# Mutating an antibody Fv against an archaeal AAA-type ATPase

The target, an ATPase AAA-type core domain-containing protein from unclassified Euryarchaeota (possibly a single domain of it): MLHLIDDWMGHERIKIGGEQEIMLRLFLLAIRYPDTLLFDSLDEVLVNDIRRLSAYLHFSSHTYTIWDDDTRRGLAKLGFEIPDTKNADPFIYGAYVGTIELIKDLAPFTCFLEHDVPRQRLFQAALAAYGRE

The starting Fv, with its residues labelled VH or VL and numbered sequentially along each chain: VH: EVQLQQSGPELVKPGASVKISCKASGYDFNFVIMHWVKQSHGKSLEWVGYTLAFFNKAGYNQKFKSKATLTLDNSSRTAYMELRSLTSEDSAVYYCVRSDVSQSGSGLEYWGQGTTLTVSS VL: DIKMTQSPSSMYASLGERVTITCKASQGVGIFFSWFQQKPGKSPKTLIYRASKLDDGVPSRFSGSGSGQDYSLTISSLEYEDMGIYYCLQTLSKTRTFGAGTKLELK

The two are predicted to dock like this:
């Protein structure tokens, strides 16, 4: 399960103890809505890796946006500077998610196309494409 | 239904320590984030920190890190805040506040009744 | 820490009046924003969570709006039971921070 997310993201598979892995999976399955304290509560137990943790949270609730360099560059082009980090920093990640939610609420994403993916993921893909330009 | 019952008012001398309890009734104490909030002078609200039973984790507002110790006892569904080296500046009403990782994420959903601490020489 | 600046610090209003209270965050906080009401002698109670959503049992005369750094709480028609202190709260950062409060009194 976590290894499937790691493989999908192109990450090395997480190396944690078996009991910790089971507890993490149960905790992630319980999450419904974002709370930046989840990063604080998990960073000492798991891996201090913002990309990995944001990916795990995203597949629990799509409101948790996956940390991505192209997305950050898109935000910067729109005038929103989010500091780069490899660590699961709740202040930096919270600013990242909060800024994306602000812009998403202002964006007129009217689409009649049927999609298998959440609107959050579609919006992030557009923002990342903008950042690559 | 979730209910929070805090320990009763405390009158203590400067330099002492006090331990305030907050007993939660309800299911899934493991998925509860228990917060502590200080209310000074009947108005000023300050977040002290939190506990999360699932990972036996505590986190703190830097301002309170040397003043408060937050603990929990999962078997009794009780959270604790110990305040040490008390001064008159610690006189306040202290609330425990529950949030649930599985709910809407308002962050501070249920407040205890408050515990009045008076530090008097 | 994210600083929350609430305005006004106190106000008087008449029954039936439209009341607006504002809160400005020192940085964008997105949906990680809530409003609370504290009546005299009571614990605070959630009114609005995720910037604009009414908590259960909150009358429809209350509404929240705003995004980024600028947020407002509106009472469309003031009632006697609405007297008390109103607080904003950000939950974006680890250290949650409250506004200083707005005391609402009957004129």
């Amino acid at each position: 399960m976590l290894h499937l997310i790691d493989d999908w993201m192109g990450h090395e598979r997480i190396k944690i103890g078996g009991e910790q892995e089971i507890m993490l999976r149960l905790f992630l399955l319980a999450i419904r809505y974002p709370d930046t304290l989840l990063f604080d509560s998990l960073d000492e137990v798991l891996v201090n890796d913002i990309r990995r943790l944001s990916a795990y949270l995203h597949f629990s609730s799509h409101t948790y946006t996956i940390w991505d360099d192209d997305t950050r560059r898109g935000l910067a082009k729109l005038g929103f500077e989010i500091p780069d980090t490899k660590n699961a920093d709740p202040f930096i990640y919270g600013a990242y998610v909060g800024t994306i939610e602000l812009i998403k609420d202002l964006a007129p994403f009217t689409c009649f196309l049927e999609h298998d993916v959440p609107r959050q993921r579609l919006f992030q893909a557009a923002l990342a494409a903008y950042g690559r330009e | 239904e979730v209910q929070l019952q805090q320990s009763g008012p405390e009158l203590v001398k400067p330099g002492a320590s006090v331990k305030i309890s907050c007993k939660a009734s309800g299911y899934d104490f493991n998925f509860v984030i228990m917060h502590w909030v200080k209310q000074s002078h009947g108005k000023s609200l300050e977040w002290v920190g939190y506990t999360l039973a699932f990972f036996n984790k505590a986190g703190y507002n830097q301002k309170f890190k040397s003043k408060a110790t937050l603990t929990l006892d999962n078997s009794s569904r009780t959270a604790y805040m110990e305040l040490r080296s008390l001064t008159s500046e610690d006189s306040a009403v202290y609330y425990c506040v529950r949030s649930d990782v599985s709910q809407s994420g308002s962050g501070l959903e249920y407040w205890g009744q408050g515990t009045t601490l008076t530090v008097s020489s | 820490d994210i600083k929350m600046t609430q305005s006004p610090s106190s106000m008087y209003a008449s029954l039936g009046e439209r009341v607006t209270i504002t809160c400005k965050a020192s940085q964008g906080v997105g949906i990680f924003f809530s409003w609370f009401q504290q009546k005299p002698g009571k614990s605070p109670k959630t009114l609005i969570y995720r910037a604009s959503k009414l908590d259960d049992g909150v009358p429809s005369r209350f509404s929240g709006s705003g995004s980024g750094q600028d947020y407002s709480l509106t009472i469309s028609s003031l009632e006697y039971e609405d007297m008390g202190i109103y607080y904003c709260l950000q939950t974006l950062s680890k250290t949650r921070t409250f506004g200083a409060g707005t005391k609402l009194e009957l004129k």

All structures and binding outcomes here are predictions, with no measurements behind them.

1. The first design makes VH Phe55Ile in CDR-H2, where the phenylalanine rests against the target's Phe27 and Leu42. With this mutation in place, the binder is predicted to roughly match the starting baseline. Isoleucine meets the target's Ser41 and Val45 instead, so one hydrophobic contact may simply replace another. Phenylalanine stays.

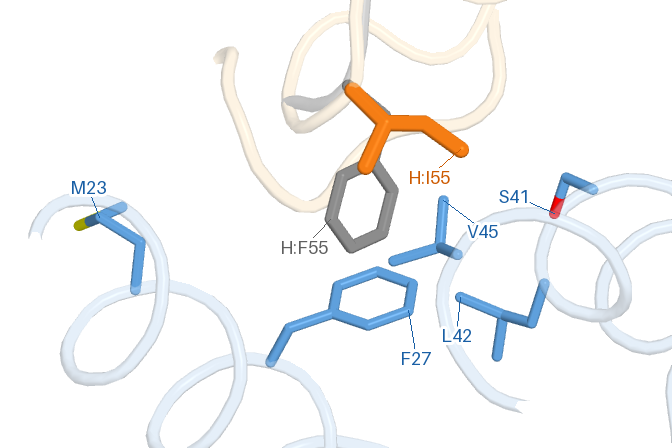
VH Phe55Ile near target Met23, Phe27, Ser41, Leu42 and Val45, with the old side chain gray, the new one orange and target residues blue. The close-ups each come from a single predicted structure, whose polar contacts are dashed; a bond that most other predictions lack is treated as absent in the text.

2. VH Phe31Tyr adds a hydroxyl to a CDR-H1 ring lying against target Phe27 and Ala30. Once it is introduced, the predicted interaction strengthens. The tyrosine keeps the Ala30 contact but loses Phe27, and VH Ser102 now reaches Ala30 too. The hydroxyl makes no evident hydrogen bond, so the gain may come from a small repacking. This design becomes the baseline.

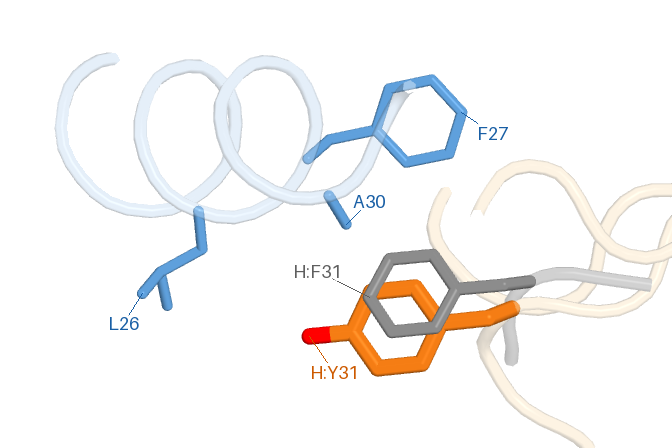
VH Phe31Tyr beside target Leu26, Phe27 and Ala30.

3. VH Ser102Thr adds a methyl group to the CDR-H3 serine touching target Ala30. Once it is made, the modelled interaction is undermined. Threonine still touches Ala30, but VL Lys94 loses target Phe91. A branched side chain may sit awkwardly in this loop, and the baseline keeps serine.

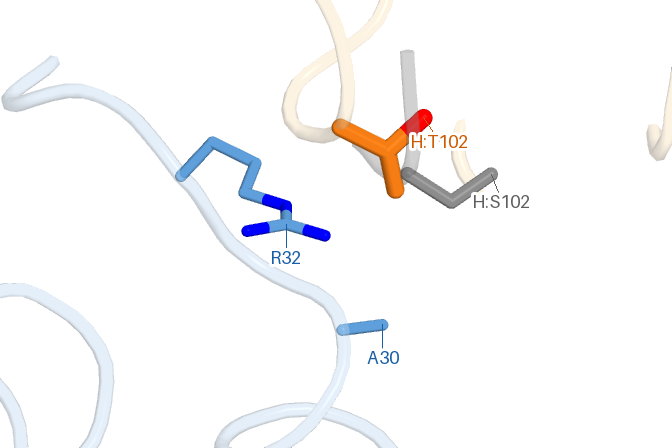
VH Ser102Thr with target Ala30 and Arg32.

4. VL Leu92His alters a CDR-L3 residue that contacts target Gly94 and hydrogen-bonds to target Thr36 through its backbone. With histidine in place, the binder is expected to underperform the baseline. The backbone bond survives and the side chain shifts to target Ala95, while VH Ser102 and VL Lys94 each lose a contact. A polar ring probably suits this nonpolar stretch of helix less well, so leucine stays.

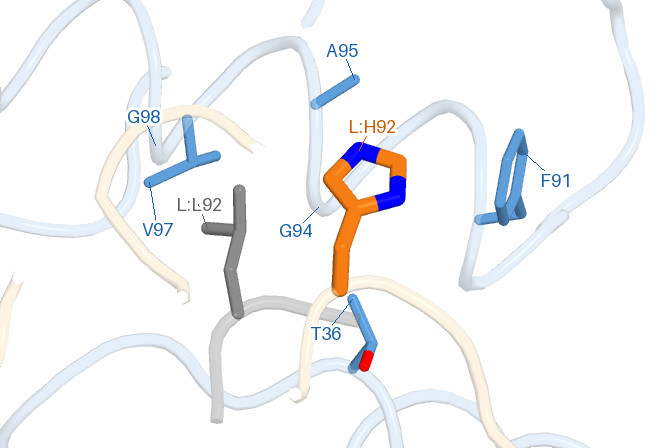
VL Leu92His among target Thr36, Phe91, Gly94, Ala95, Val97 and Gly98.

5. VH Ser106Gly removes a CDR-H3 side chain with no lasting target contact. Once it is introduced, the computed interaction weakens. Glycine only grazes target Tyr33, Pro34 and Asp35, and VL Lys94 again loses target Phe91. Extra loop flexibility is one possible cost. The mutation is dropped.

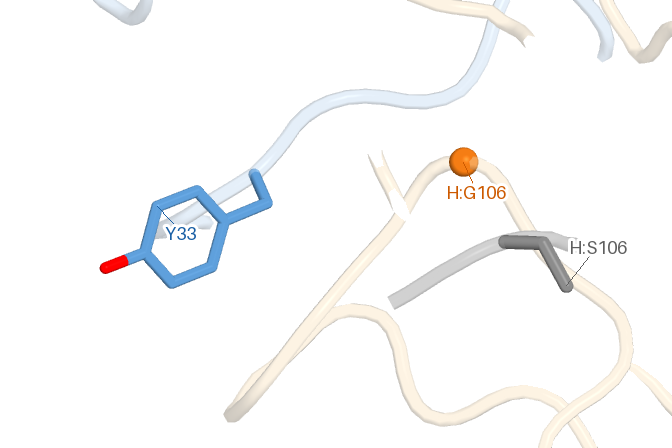
VH Ser106Gly near target Tyr33.

6. This design combines VH Ser104Phe, VH Ser106Phe and VL Thr95Tyr. Originally, VH Ser104 brushes target Tyr33, VL Thr95 brushes target Phe91, and VH Ser106 has no regular partner. Once the mutations are made, the predicted interaction is undermined. VH Phe104 settles against Tyr33, but the other new rings find no stable contact. The added bulk may be largely wasted, though no single mutation can be blamed. None is kept.

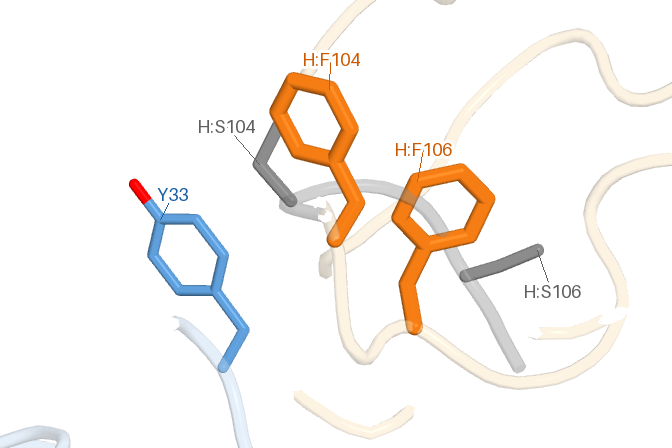
VH Ser104Phe and VH Ser106Phe with target Tyr33.

7. VL Thr91Pro changes a CDR-L3 residue in light contact with target Asp35 and Thr36. With proline in place, the binder is predicted to fall short of the baseline. Only a faint Thr36 contact remains, and VL Lys94 loses target Phe91. Proline restricts the backbone, which may distort a loop that uses its main chain to hold Thr36. Threonine stays.

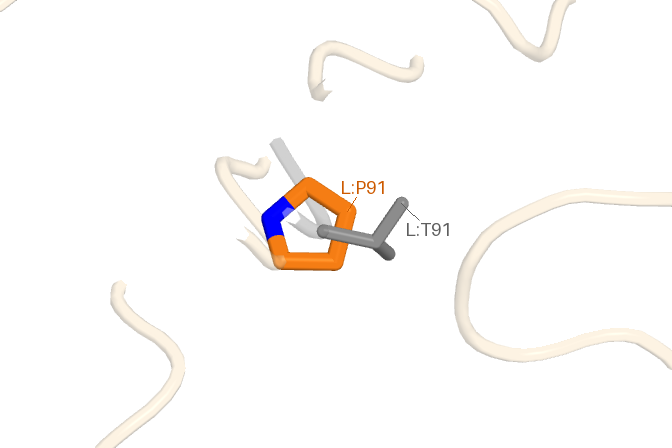
VL Thr91Pro, with no target residue close enough to be drawn.

8. VL Arg96Asn replaces a CDR-L3 arginine that forms a salt bridge with target Asp35 and leans on target Leu37. Once it is introduced, the modelled interaction strengthens. Yet asparagine makes no persistent target contact, and VL Lys94 loses its salt bridge to target Asp40. The contacts do not explain the gain, although burying a long, charged side chain here might cost more than it returns. This is the new baseline.

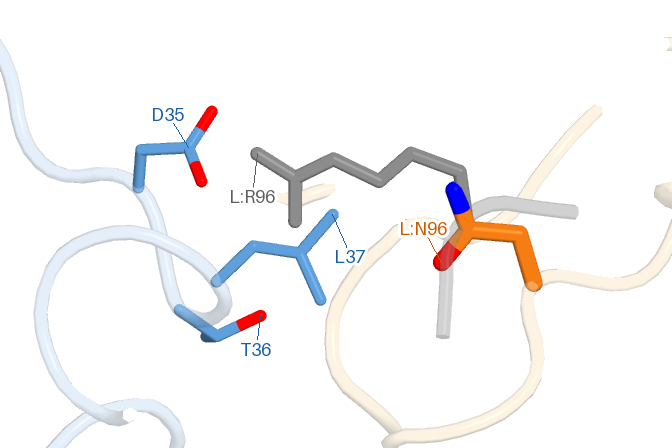
VL Arg96Asn with target Asp35, Thr36 and Leu37.

9. Next come VH Tyr50Met, VH Phe55His and VH Ser102Ile together. In the baseline, the tyrosine touches target Leu37, the phenylalanine touches target Phe27, Ser41 and Leu42, and the serine skims target Ala30 and Arg32. Once these mutations are made, the predicted interaction is undermined, and the Fv sits differently. Methionine contacts Leu37 and Leu38, histidine reaches only Val45, and isoleucine has no steady partner. With the whole pose shifted, the cause cannot be assigned. The baseline stands.

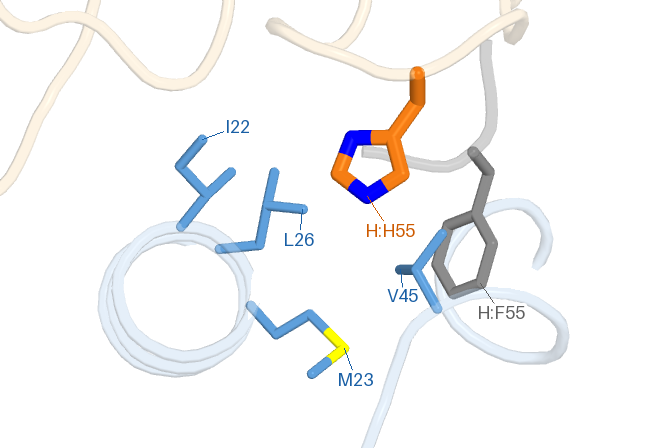
VH Phe55His near target Ile22, Met23, Leu26 and Val45, with the old binder laid onto the new pose.

10. This design joins VH Ser102Thr, VH Gly105Ala and VL Thr91Ser. Beforehand, the VH serine lies loosely by target Ala30 and Arg32, the glycine grazes target Tyr33, and the VL threonine's backbone hydrogen-bonds to target Thr36. With these in place, the binder is expected to underperform the baseline by a wide margin. No reliable binding pose emerges, so there are no new contacts to interpret. VH Ser102Thr is a suspect, given design 3, but the others may contribute. All are dropped.

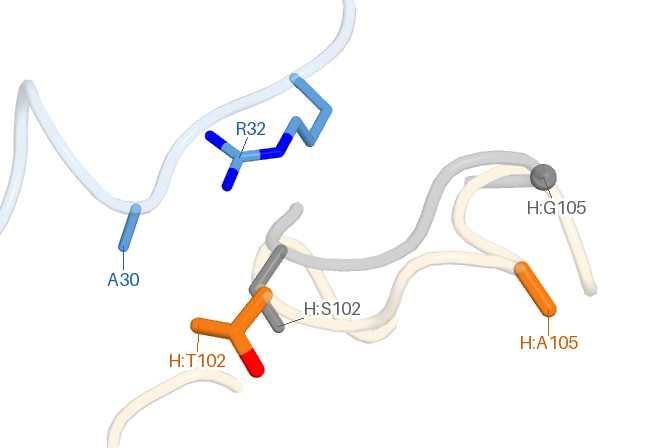
VH Ser102Thr and VH Gly105Ala near target Ala30 and Arg32, with the variant laid onto the earlier design's pose.

11. VL Phe32Leu swaps out a CDR-L1 ring that spans target Pro34, Thr36, Gly94 and Gly98. Once it is introduced, the predicted interaction weakens sharply, and the complex cannot be modelled with confidence. Glycines leave a flat patch on a helix, which a broad ring probably covers better than a branched leucine. The baseline keeps its ring.

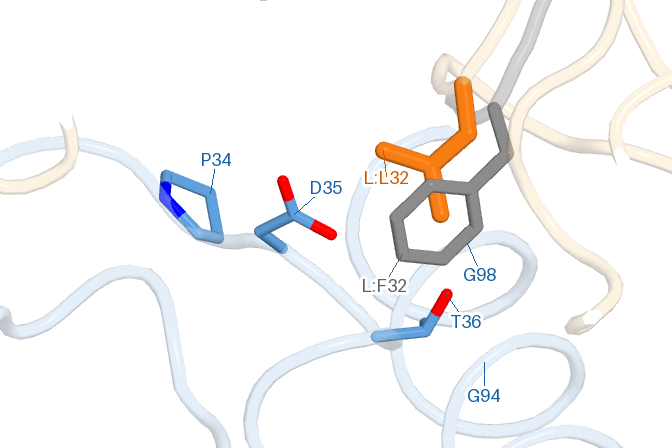
VL Phe32Leu with target Pro34, Asp35, Thr36, Gly94 and Gly98.

12. Here VH Ser99Thr and VH Ser102Asp accompany VL Arg50Leu. VH Ser99 lightly touches target Asp35, VH Ser102 skims target Ala30 and Arg32, and the CDR-L2 arginine lies against target Tyr33. Once the mutations are made, the computed interaction is badly undermined. Threonine has no lasting contact, aspartate sits against Ala30, and leucine only brushes Tyr33. A charge beside nonpolar Ala30 and the loss of arginine's reach are both plausible costs. None carries forward.

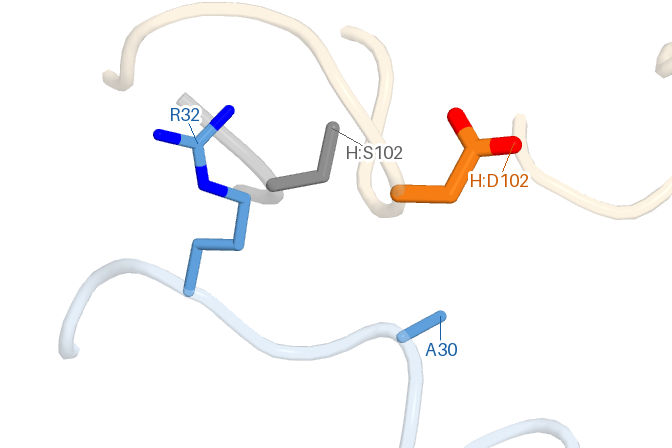
VH Ser102Asp with target Ala30 and Arg32.

13. This design combines VH Ser104Glu, VL Phe32Tyr and VL Ser93Gly. The VH serine grazes target Tyr33, the phenylalanine covers target Pro34, Thr36, Gly94 and Gly98, and the VL serine brushes target Thr36 and Phe91. With these in place, the binder is predicted to outbind the baseline. Glutamate lies against target Arg32, a complementary charge, though no salt bridge appears. Tyrosine keeps the ring's contacts, adds target Tyr33 and Val97, and hydrogen-bonds to the Pro34 backbone. Glycine takes over the backbone bond to Thr36 from VL Leu92. Elsewhere, VH Ile33 gains target Asp35 and Leu37. Any of the mutations could be responsible, and all enter the baseline.

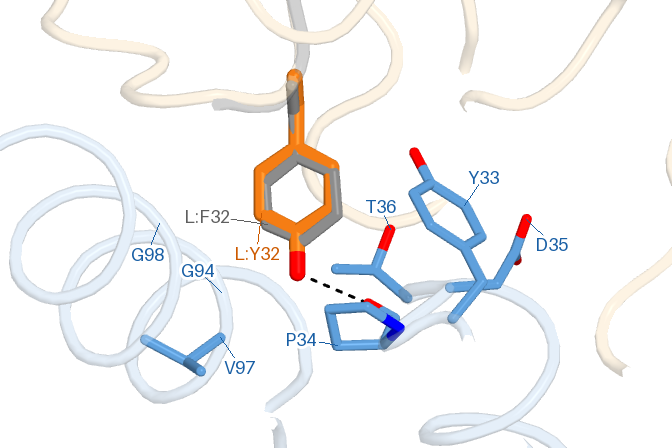
VL Phe32Tyr among target Tyr33, Pro34, Asp35, Thr36, Gly94, Val97 and Gly98.

14. VH Ser102Thr returns on this baseline, where the serine lightly touches target Ala30, Ile31 and Arg32. Once it is introduced, the modelled interaction weakens greatly. Threonine presses against Ala30 and some contacts appear elsewhere, but VH Val101 loses its backbone hydrogen bond to target Tyr33, and VH Ile33 loses Asp35 and Leu37. The extra methyl may push CDR-H3 out of alignment with the target loop. Serine stays.

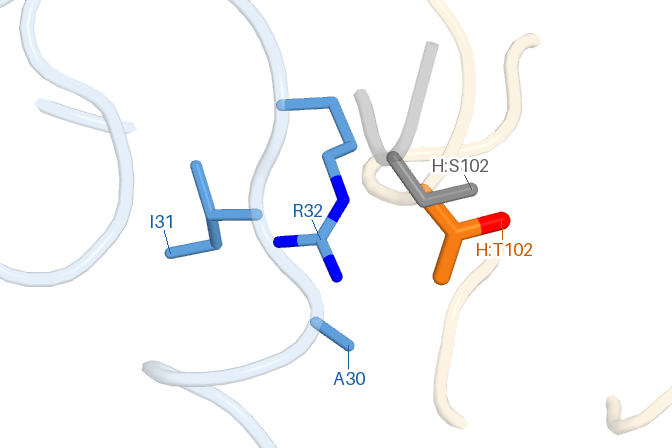
VH Ser102Thr with target Ala30, Ile31 and Arg32.

15. VH Tyr50Phe removes the hydroxyl from a CDR-H2 ring resting on target Leu37. Once it is made, the predicted interaction is severely undermined. The ring still touches Leu37, but VH Ile33 loses target Asp35 and Leu37, and VH Phe54 loses target Leu24. The hydroxyl has no hydrogen bond to the target in the baseline, so its role is unclear; it may help position its neighbors. Tyrosine stays.

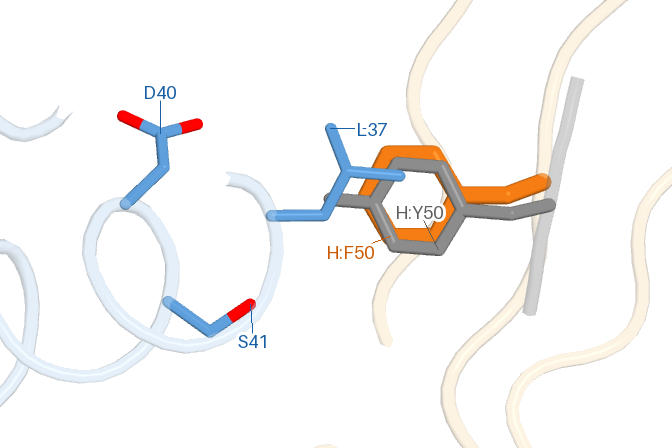
VH Tyr50Phe with target Leu37, Asp40 and Ser41.

Design 13 is the best overall, carrying VH Phe31Tyr, VH Ser104Glu, VL Phe32Tyr, VL Ser93Gly and VL Arg96Asn. It is predicted to bind far better than the start, with moderate confidence in the modelled interface.

Its sequence: VH: EVQLQQSGPELVKPGASVKISCKASGYDFNYVIMHWVKQSHGKSLEWVGYTLAFFNKAGYNQKFKSKATLTLDNSSRTAYMELRSLTSEDSAVYYCVRSDVSQEGSGLEYWGQGTTLTVSS VL: DIKMTQSPSSMYASLGERVTITCKASQGVGIYFSWFQQKPGKSPKTLIYRASKLDDGVPSRFSGSGSGQDYSLTISSLEYEDMGIYYCLQTLGKTNTFGAGTKLELK

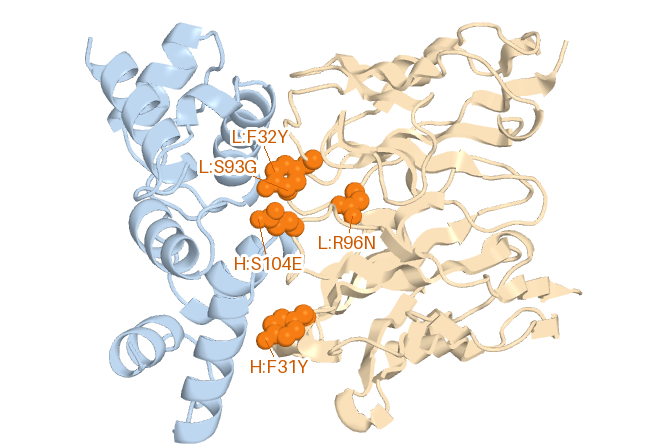
The final complex, with the target pale blue, the binder pale orange and side chains that differ from the start as orange spheres.

So what does this target want? The predictions favor aromatic cover for its nonpolar surfaces: VL Tyr32 over target Pro34, Gly94 and Gly98, VH Tyr50 on Leu37, and VH Tyr31 on Phe27 and Ala30. VH Phe54 and VH Phe55 extend that cover toward target Leu24, with isoleucine tolerated at VH 55, while VL Leu92 suits the helix at target Gly94.

The target's loop and the adjoining Thr36 are held largely by backbone hydrogen bonds, from VH Val101 to Arg32 and Tyr33, and from VL Thr91 and VL Gly93 to Thr36. In the final model, VH Lys57 pairs with target Asp40 and Glu44, and VL Arg50 with Glu101 and Asp105, although neither is tested alone. A salt bridge is no guarantee, since the predictions prefer asparagine to arginine at VL 96.

They also favor keeping the small serine at VH 102, and avoiding leucine at VL 32, phenylalanine at VH 50, proline at VL 91, histidine at VL 92 and glycine at VH 106.